Biochemist: Which surface does this nanobody cover? The target is a Roadblock/LAMTOR2 domain-containing protein from Nitrososphaera viennensis.

Target sequence: MHVGELSLEWLVKSHNDILIAALLEAEKPLDWYVREGMPVPNEETWRQMIIKVQLIMSMVKDASGYLGDFKHLSVQHELAVVRLFPVGRKKVLCIVSKPEPESKIIGLIREFITRINDL

Starting nanobody: QVQLQESGGGLVQAGGSLRLSCAASGSSLSNLLVTWYRQAPGKQREWVATMDEGGTPDYASSVEGRFTLSRDNAKNTVYLQMNSLKPEDTAVYYCNLPVGRFFYWGQGTQVTVSS

Backbone model:
């Protein structure tokens, strides 16, 4: 019988459609995992993307007073879906996945967020 | 302490069926994410199916329509019903269970599909 600690690697490997997971806070990634063979931005590109993610998240949270709590943002590209999930007050989990029906992996990702945020 | 036991593997002819079991002790499966993986000799571990906490299943395209997840909360056991088996399904099958900040898996159960 084997034991491991939950991680972004575990999340990516728990479903073939998940390609990249990154946990972001402020201007830097706290952690990330990229499925083997996937292209990754260099550090400068990562930093620019994180800043833009923070701006986007701020904009969508402004509607919470009217629409209820913000759950996640999904951005559909031809070859991938990028999803942004709030984690606590200051963190964002960024998930890049294959193009698929949105509901297939969201439950898995939300369960993961609950477990890493249970402190 | 959490413990997992995979069982139900065996030798079966192509087109046949097997039902794998993942029995847990030290934690309830009734509200946990459960994932099945398989690994053939010399190959990387492959995702097969996941049942999320709400009980919604999802399957790899290679097994969709042939494999079915189910859960028996009274026995604290998750089942993987495997129908229309192919030689390509030959592998050791593992179940994976996250509990708290950890995840667990057992020794696996061998499935061998002859042509």
């Amino acid at each position: 019988m084997h034991v491991g600690e939950l991680s972004l690697e575990w999340l990516v490997k728990s479903h073939n459609d998940i390609l990249i997971a990154a946990l972001l806070e402020a201007e830097k990634p706290l952690d990330w995992y990229v499925r083997e063979g996937m292209p990754v931005p260099n550090e400068e590109t990562w930093r620019q993307m994180i800043i833009k993610v923070q701006l986007i998240m701020s904009m969508v949270k402004d509607a919470s007073g009217y629409l209820g709590d913000f759950k996640h943002l999904s951005v559909q590209h031809e070859l991938a879906v990028v999803r942004l999930f709030p984690v606590g007050r200051k963190k964002v989990l960024c998930i890049v996945s294959k193009p698929e029906p949105e509901s297939k992996i969201i439950g898995l990702i939300r369960e993961f967020i609950t477990r890493i945020n249970d402190l | 302490q959490v413990q997992l036991q995979e069982s139900g593997g065996g030798l079966v002819q192509a087109g046949g069926s097997l039902r794998l079991s993942c029995a847990a002790s030290g934690s309830s499966l009734s509200n946990l994410l459960v994932t099945w993986y398989r690994q053939a000799p010399g190959k990387q571990r492959e995702w097969v199916a996941t049942m999320d906490e709400g009980g919604t299943p999802d399957y790899a395209s290679s097994v969709e329509g042939r494999f079915t997840l189910s859960r028996d909360n009274a026995k604290n056991t998750v089942y993987l019903q495997m129908n229309s088996l192919k030689p390509e399904d030959t592998a050791v099958y593992y179940c994976n269970l996250p509990v708290g900040r950890f995840f667990y898996w057992g020794q696996g159960t061998q499935v061998t599909v002859s042509s």

Structural biologist: The modelled site spans the target's N-terminal strand, the helix after it and the C-terminal helix. All structures and binding changes here are computed, with nothing measured. Numbering is sequential along each chain, not an antibody scheme.

Biochemist: The first trial is P98→A, in the binder's CDR3. What does the proline touch, and what happens?

Structural biologist: Its contacts are unknown, because the starting design cannot be placed reliably. The mutant ranks lower and is also unplaced, so I have no structural explanation.

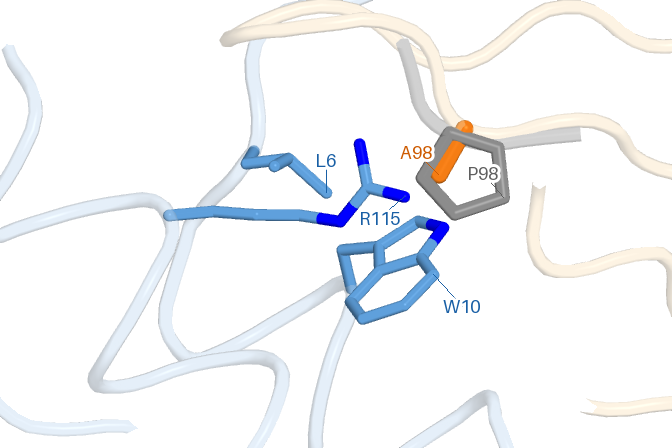
P98→A near target L6, W10 and R115, with the old side chain gray, the new one orange and target residues blue. The close-ups each come from a single predicted structure, whose polar contacts are dashed; the text goes by what most predictions agree on, which may be fewer bonds.

Biochemist: What about P57→T/V99→D/F102→Y, across CDR2 and CDR3, again with no known starting contacts?

Structural biologist: It ranks higher and becomes the current lead. A credible pose appears, with Y102 against target V3, G4 and E5, while T57 grazes target K104 and D99 grazes target R115. No single mutation can take the credit.

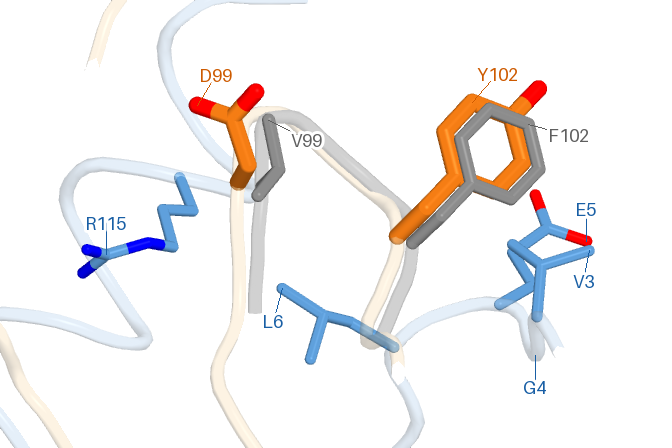
F102→Y/V99→D beside target V3 to L6 and R115.

Biochemist: And F103→E, in CDR3?

Structural biologist: F103 lies against target G4, E5, L6 and W10, sharing a backbone hydrogen bond with G4. Predicted binding is sharply reduced, and the pose becomes uncertain. In this background, a charge may substitute poorly for aromatic packing.

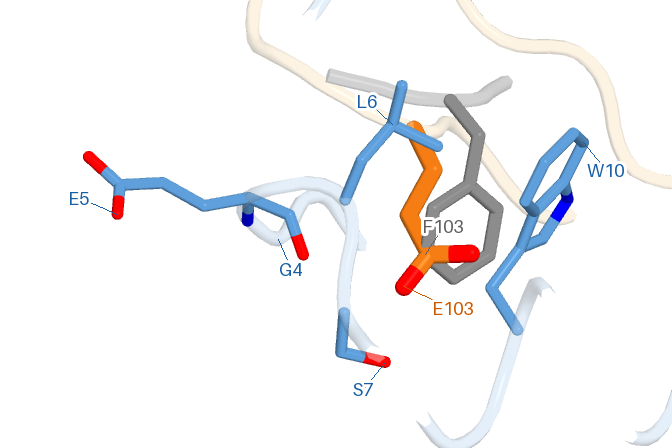
F103→E beside target G4, E5, L6 and W10.

Biochemist: How does L33→T fare in CDR1?

Structural biologist: L33 nestles against target W10, L108 and E111, spanning both helices. Threonine ranks far lower, with no dependable placement. It is probably too small and polar for that largely hydrophobic patch.

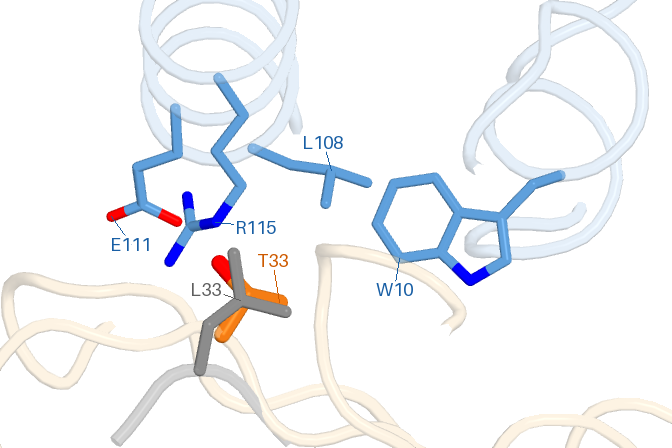
L33→T overlaid on the lead's pose, near target W10, L108 and E111.

Biochemist: Next is E53→D/G54→N/F103→T.

Structural biologist: In CDR2, E53 contacts target E111 and hydrogen-bonds to it through the backbone, while G54 just brushes it. F103 covers target L6 and W10. The combination is expected to hurt badly and leaves the pose unresolved. Losing the ring may contribute, but the effects cannot be separated.

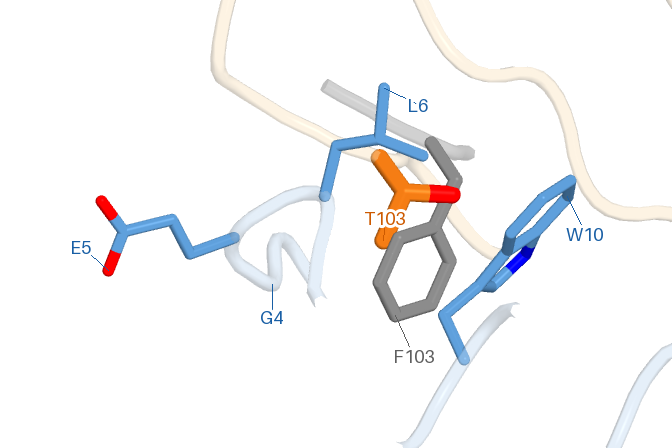
F103→T beside target G4, E5, L6 and W10.

Biochemist: What of D52→V/G54→R/P98→Q?

Structural biologist: CDR2's D52 rests on target G107, close to the like-charged E111 that G54 brushes. P98 sits against target L6, W10 and R115. This ranks far lower and has no clear pose. Larger side chains might crowd the interface.

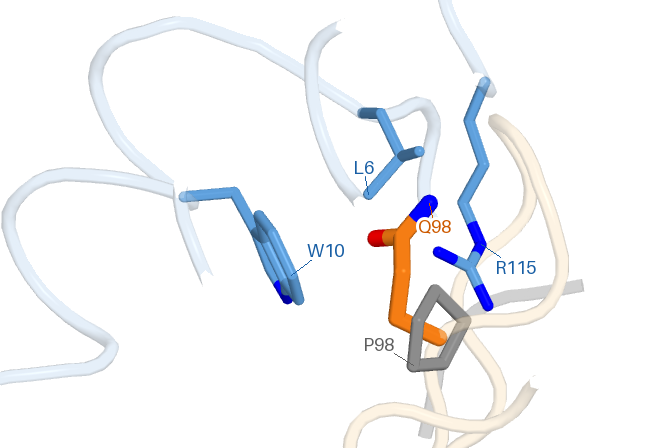
P98→Q overlaid on the lead's pose, near target L6, W10 and R115.

Biochemist: And R101→S, in CDR3?

Structural biologist: R101 shares a backbone hydrogen bond with target L6. Predicted binding is greatly reduced, and the placement is uncertain. Serine could make the same bond, so that contact doesn't explain it.

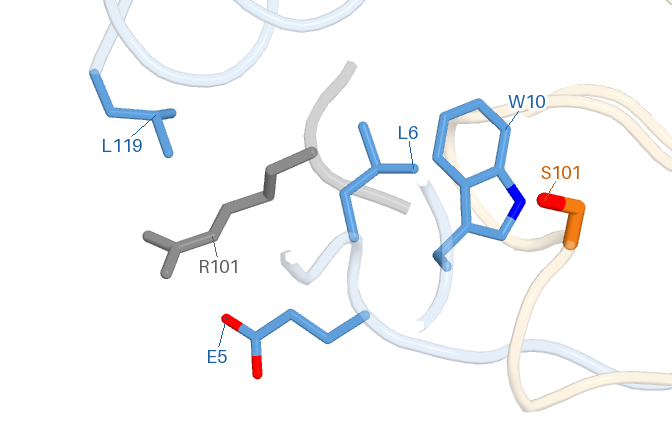
R101→S overlaid on the lead's pose, near target E5, L6 and L119.

Biochemist: Further along that loop, Y104→T?

Structural biologist: Y104 leans on target M1 and V3. The mutant ranks much lower, without a trustworthy pose. Threonine probably cannot cover the start of the strand as the ring does.

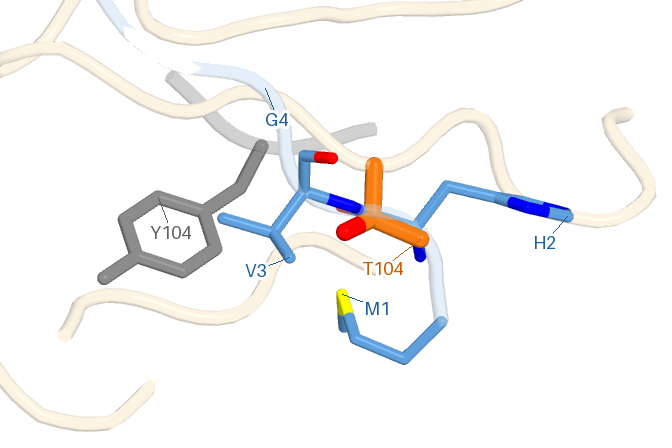
Y104→T overlaid on the lead's pose, near target M1 to G4.

Biochemist: What does D99→T/Y102→T do?

Structural biologist: D99 only grazes target R115, whereas Y102 lies along target V3 to E5. The pair is expected to hurt considerably, and no convincing pose emerges. Lost tyrosine packing is a plausible cause, though it isn't isolated.

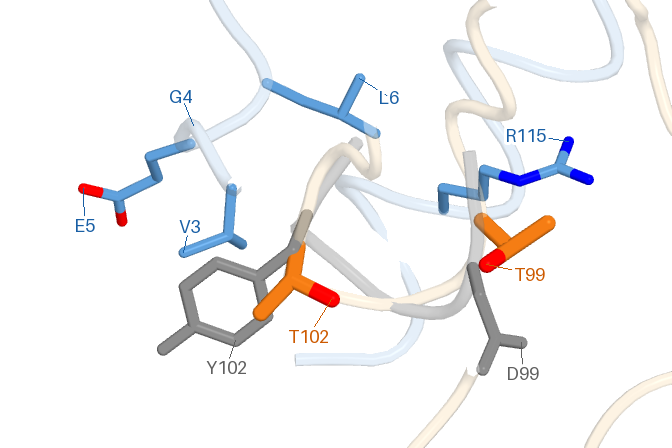
Y102→T/D99→T overlaid on the lead's pose, near target V3 to L6 and R115.

Biochemist: Back in CDR2, E53→S?

Structural biologist: E53 makes its backbone bond to target E111 with the two carboxylates close together. Predicted binding is improved, making this the current lead. S53 hydrogen-bonds to E111, and framework Y37 gains packing against target K13. Serine likely relieves repulsion while keeping a polar contact.

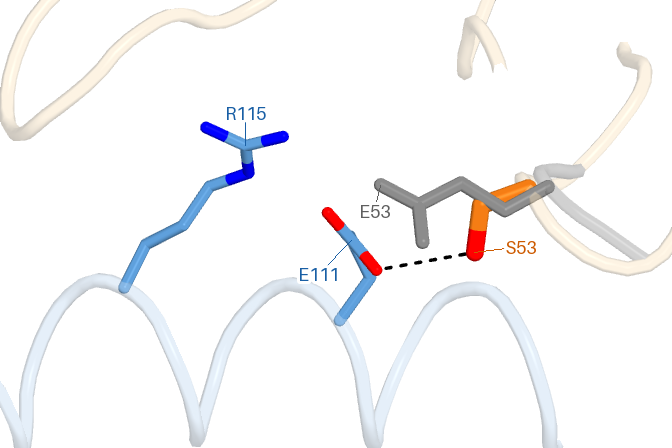
E53→S beside target E111 and R115.

Biochemist: How about P98→A/F103→E?

Structural biologist: Both old residues contact target L6 and W10, with P98 also reaching R115. The pair ranks higher and is carried forward, although each mutation alone ranks lower in an earlier background. A98 touches target L6, and its backbone bonds to R115. E103 retains the backbone bond to target G4 and packing against L6 and W10.

Elsewhere, binder N31 and Q44 gain hydrogen bonds to target R115 and E36 respectively, while Y37 loses target K13. Removing proline may let the loop accommodate glutamate, but S53 is now present too and could matter.

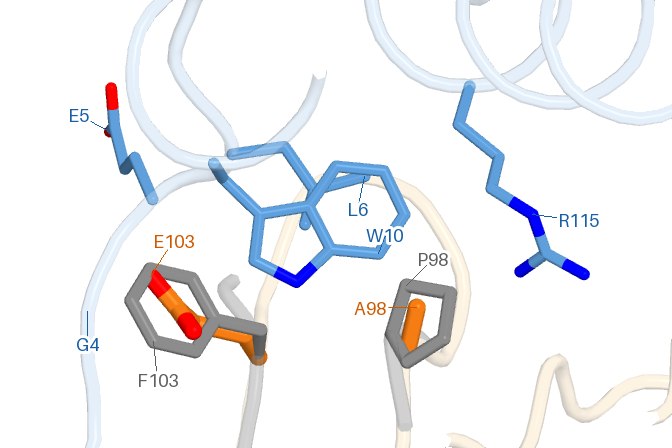
F103→E/P98→A beside target G4, L6, W10 and R115.

Biochemist: And L32→S, in CDR1?

Structural biologist: L32 hardly reaches target R115. Predicted binding is essentially unchanged, so leucine stays. Serine's contact is equally marginal, suggesting a peripheral position. Binder Y37 regains packing with target K13, while A98 loses its bond to target R115.

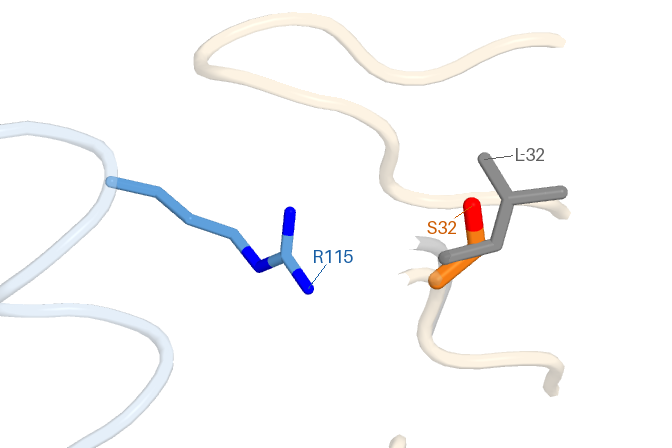
L32→S beside target R115.

Biochemist: What happens with D58→S, in CDR2?

Structural biologist: D58 hydrogen-bonds to target H15 and forms a salt bridge with target K104. The mutation is expected to help, and joins the current lead. S58 bonds to target E102 instead, and binder T56 settles against K104. Removing a negative charge near E102 may outweigh the lost bridge, although framework E64 now approaches that same glutamate.

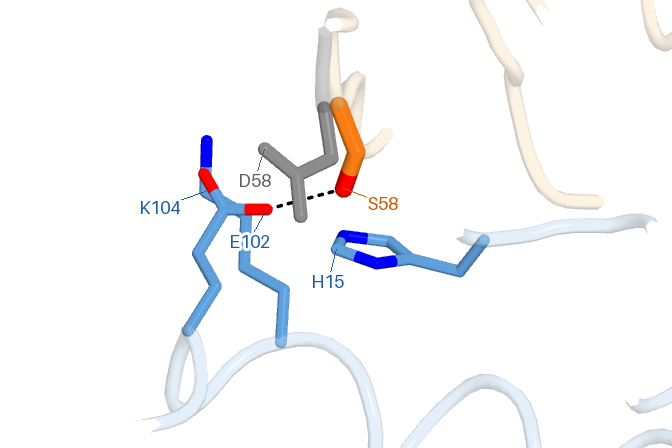
D58→S beside target H15, E102 and K104.

Biochemist: Then S53→R, replacing the serine that bonds to target E111?

Structural biologist: It ranks far lower. R53 forms a salt bridge with E111 and contacts target W10 and S14, but in a different binding pose. Its bulk probably disrupts an arrangement worth more than the added charge pair.

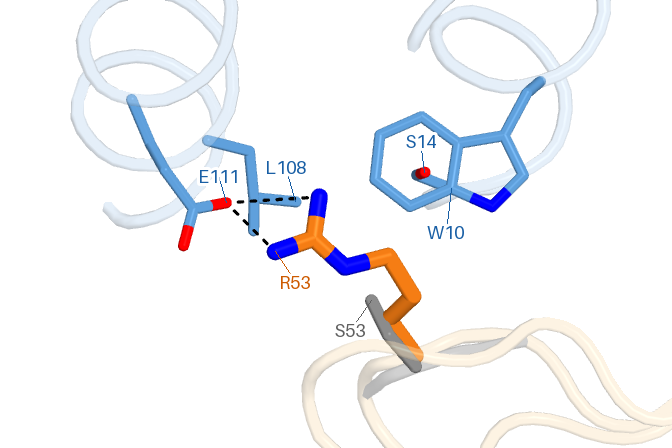
S53→R with the binders superposed, near target W10, S14, L108 and E111.

Biochemist: And E103→H, where glutamate contacts target G4, L6 and W10?

Structural biologist: Predicted binding is strongly reduced. Histidine keeps those contacts and adds target E5, so local packing doesn't explain it. The cost may lie elsewhere: binder Q3 loses target M1, and T56 and T57 lose contacts with target K104.

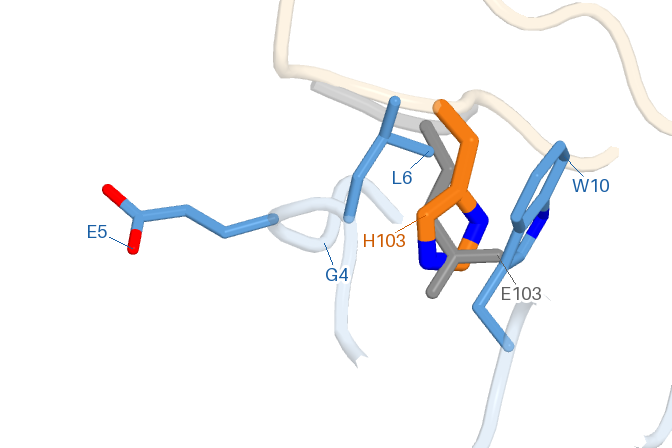
E103→H beside target G4, E5, L6 and W10.

Biochemist: How does L33→Y/D99→R fare?

Structural biologist: L33 occupies the patch around target W10 and L108, and D99 skims target R115. The pair ranks much lower and cannot be placed reliably. Tyrosine may be too bulky, arginine may repel R115, or both.

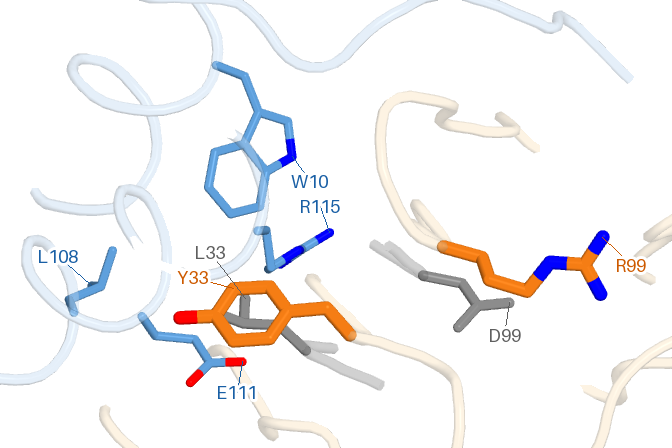
L33→Y/D99→R near target W10, L108, E111 and R115.

Biochemist: What about L33→I, where leucine touches target W10, L108 and E111?

Structural biologist: Isoleucine ranks higher and enters the current lead. It keeps those contacts and adds target R115. Branching closer to the backbone seems to fit better while preserving hydrophobicity.

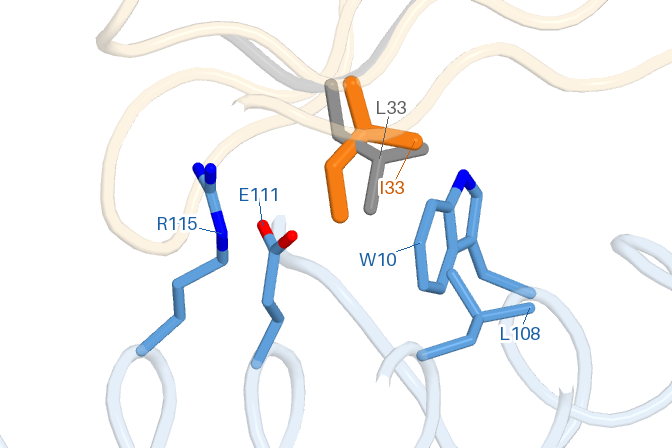
L33→I beside target W10, L108, E111 and R115.

Biochemist: And D99→E, lengthening the acid that skims target R115?

Structural biologist: It ranks about level, so aspartate stays. E99 still scarcely reaches R115. Binder R101 gains a salt bridge with target D118, without evident predicted benefit.

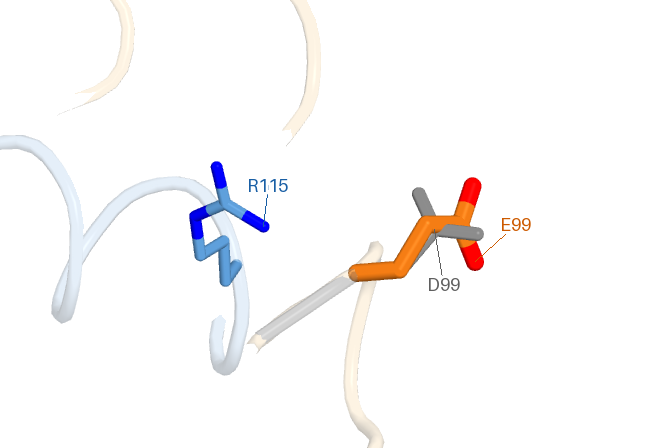
D99→E beside target R115.

Biochemist: What does I33→Q do?

Structural biologist: I33 sits against target W10, L108, E111 and R115. Glutamine is expected to hurt severely, and the pose becomes unreliable. As with threonine, polarity probably suits this patch poorly.

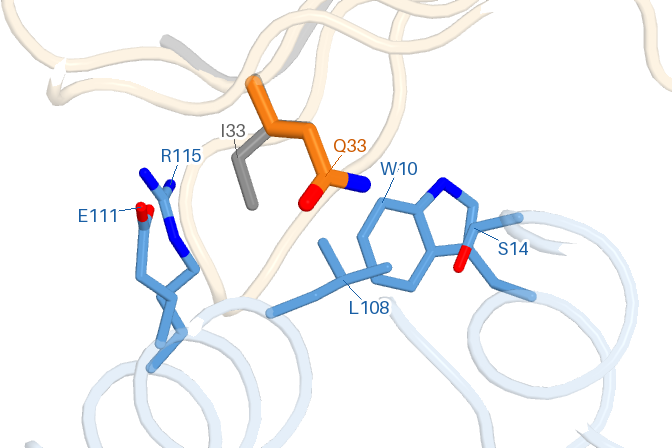
I33→Q overlaid on the lead's pose, near target W10, L108, E111 and R115.

Biochemist: Which design ranks highest overall?

Structural biologist: The one carrying L33→I/E53→S/P57→T/D58→S/P98→A/V99→D/F102→Y/F103→E. It ranks far above the start, and its interface is predicted with confidence.

Final sequence: QVQLQESGGGLVQAGGSLRLSCAASGSSLSNLIVTWYRQAPGKQREWVATMDSGGTTSYASSVEGRFTLSRDNAKNTVYLQMNSLKPEDTAVYYCNLADGRYEYWGQGTQVTVSS

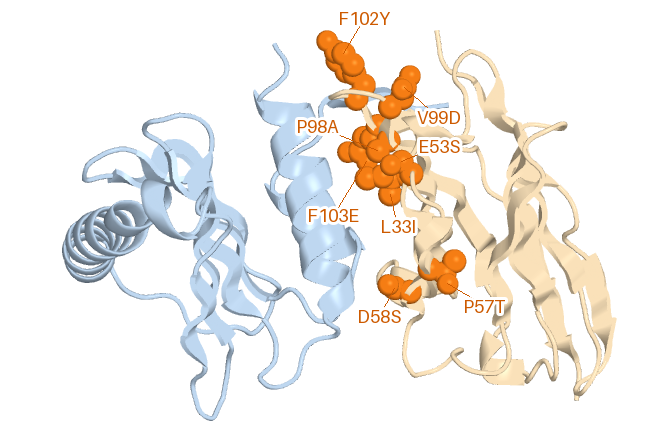
The whole final complex, with the target pale blue, the binder pale orange and side chains that differ from the start as orange spheres.

Biochemist: So what does this target want from a binder?

Structural biologist: The predictions favor a binder that runs along the target's N-terminal strand, with backbone bonds from R101, E103 and W105 to target L6, G4 and H2 respectively. They favor keeping arginine at binder position 101 and tyrosine at 104, and probably at 102. Glutamate at 103 is favored only in designs that also carry A98 and S53.

Against the helices, they favor a medium-sized hydrophobic side chain at binder position 33, preferably isoleucine, covering target W10 and L108. At 53 and 58, they prefer small, neutral hydrogen-bonding residues facing target E111 and E102. They disfavor polar residues at 33, arginine at 53, histidine at 103 and trimming the strand-facing tyrosines to threonine.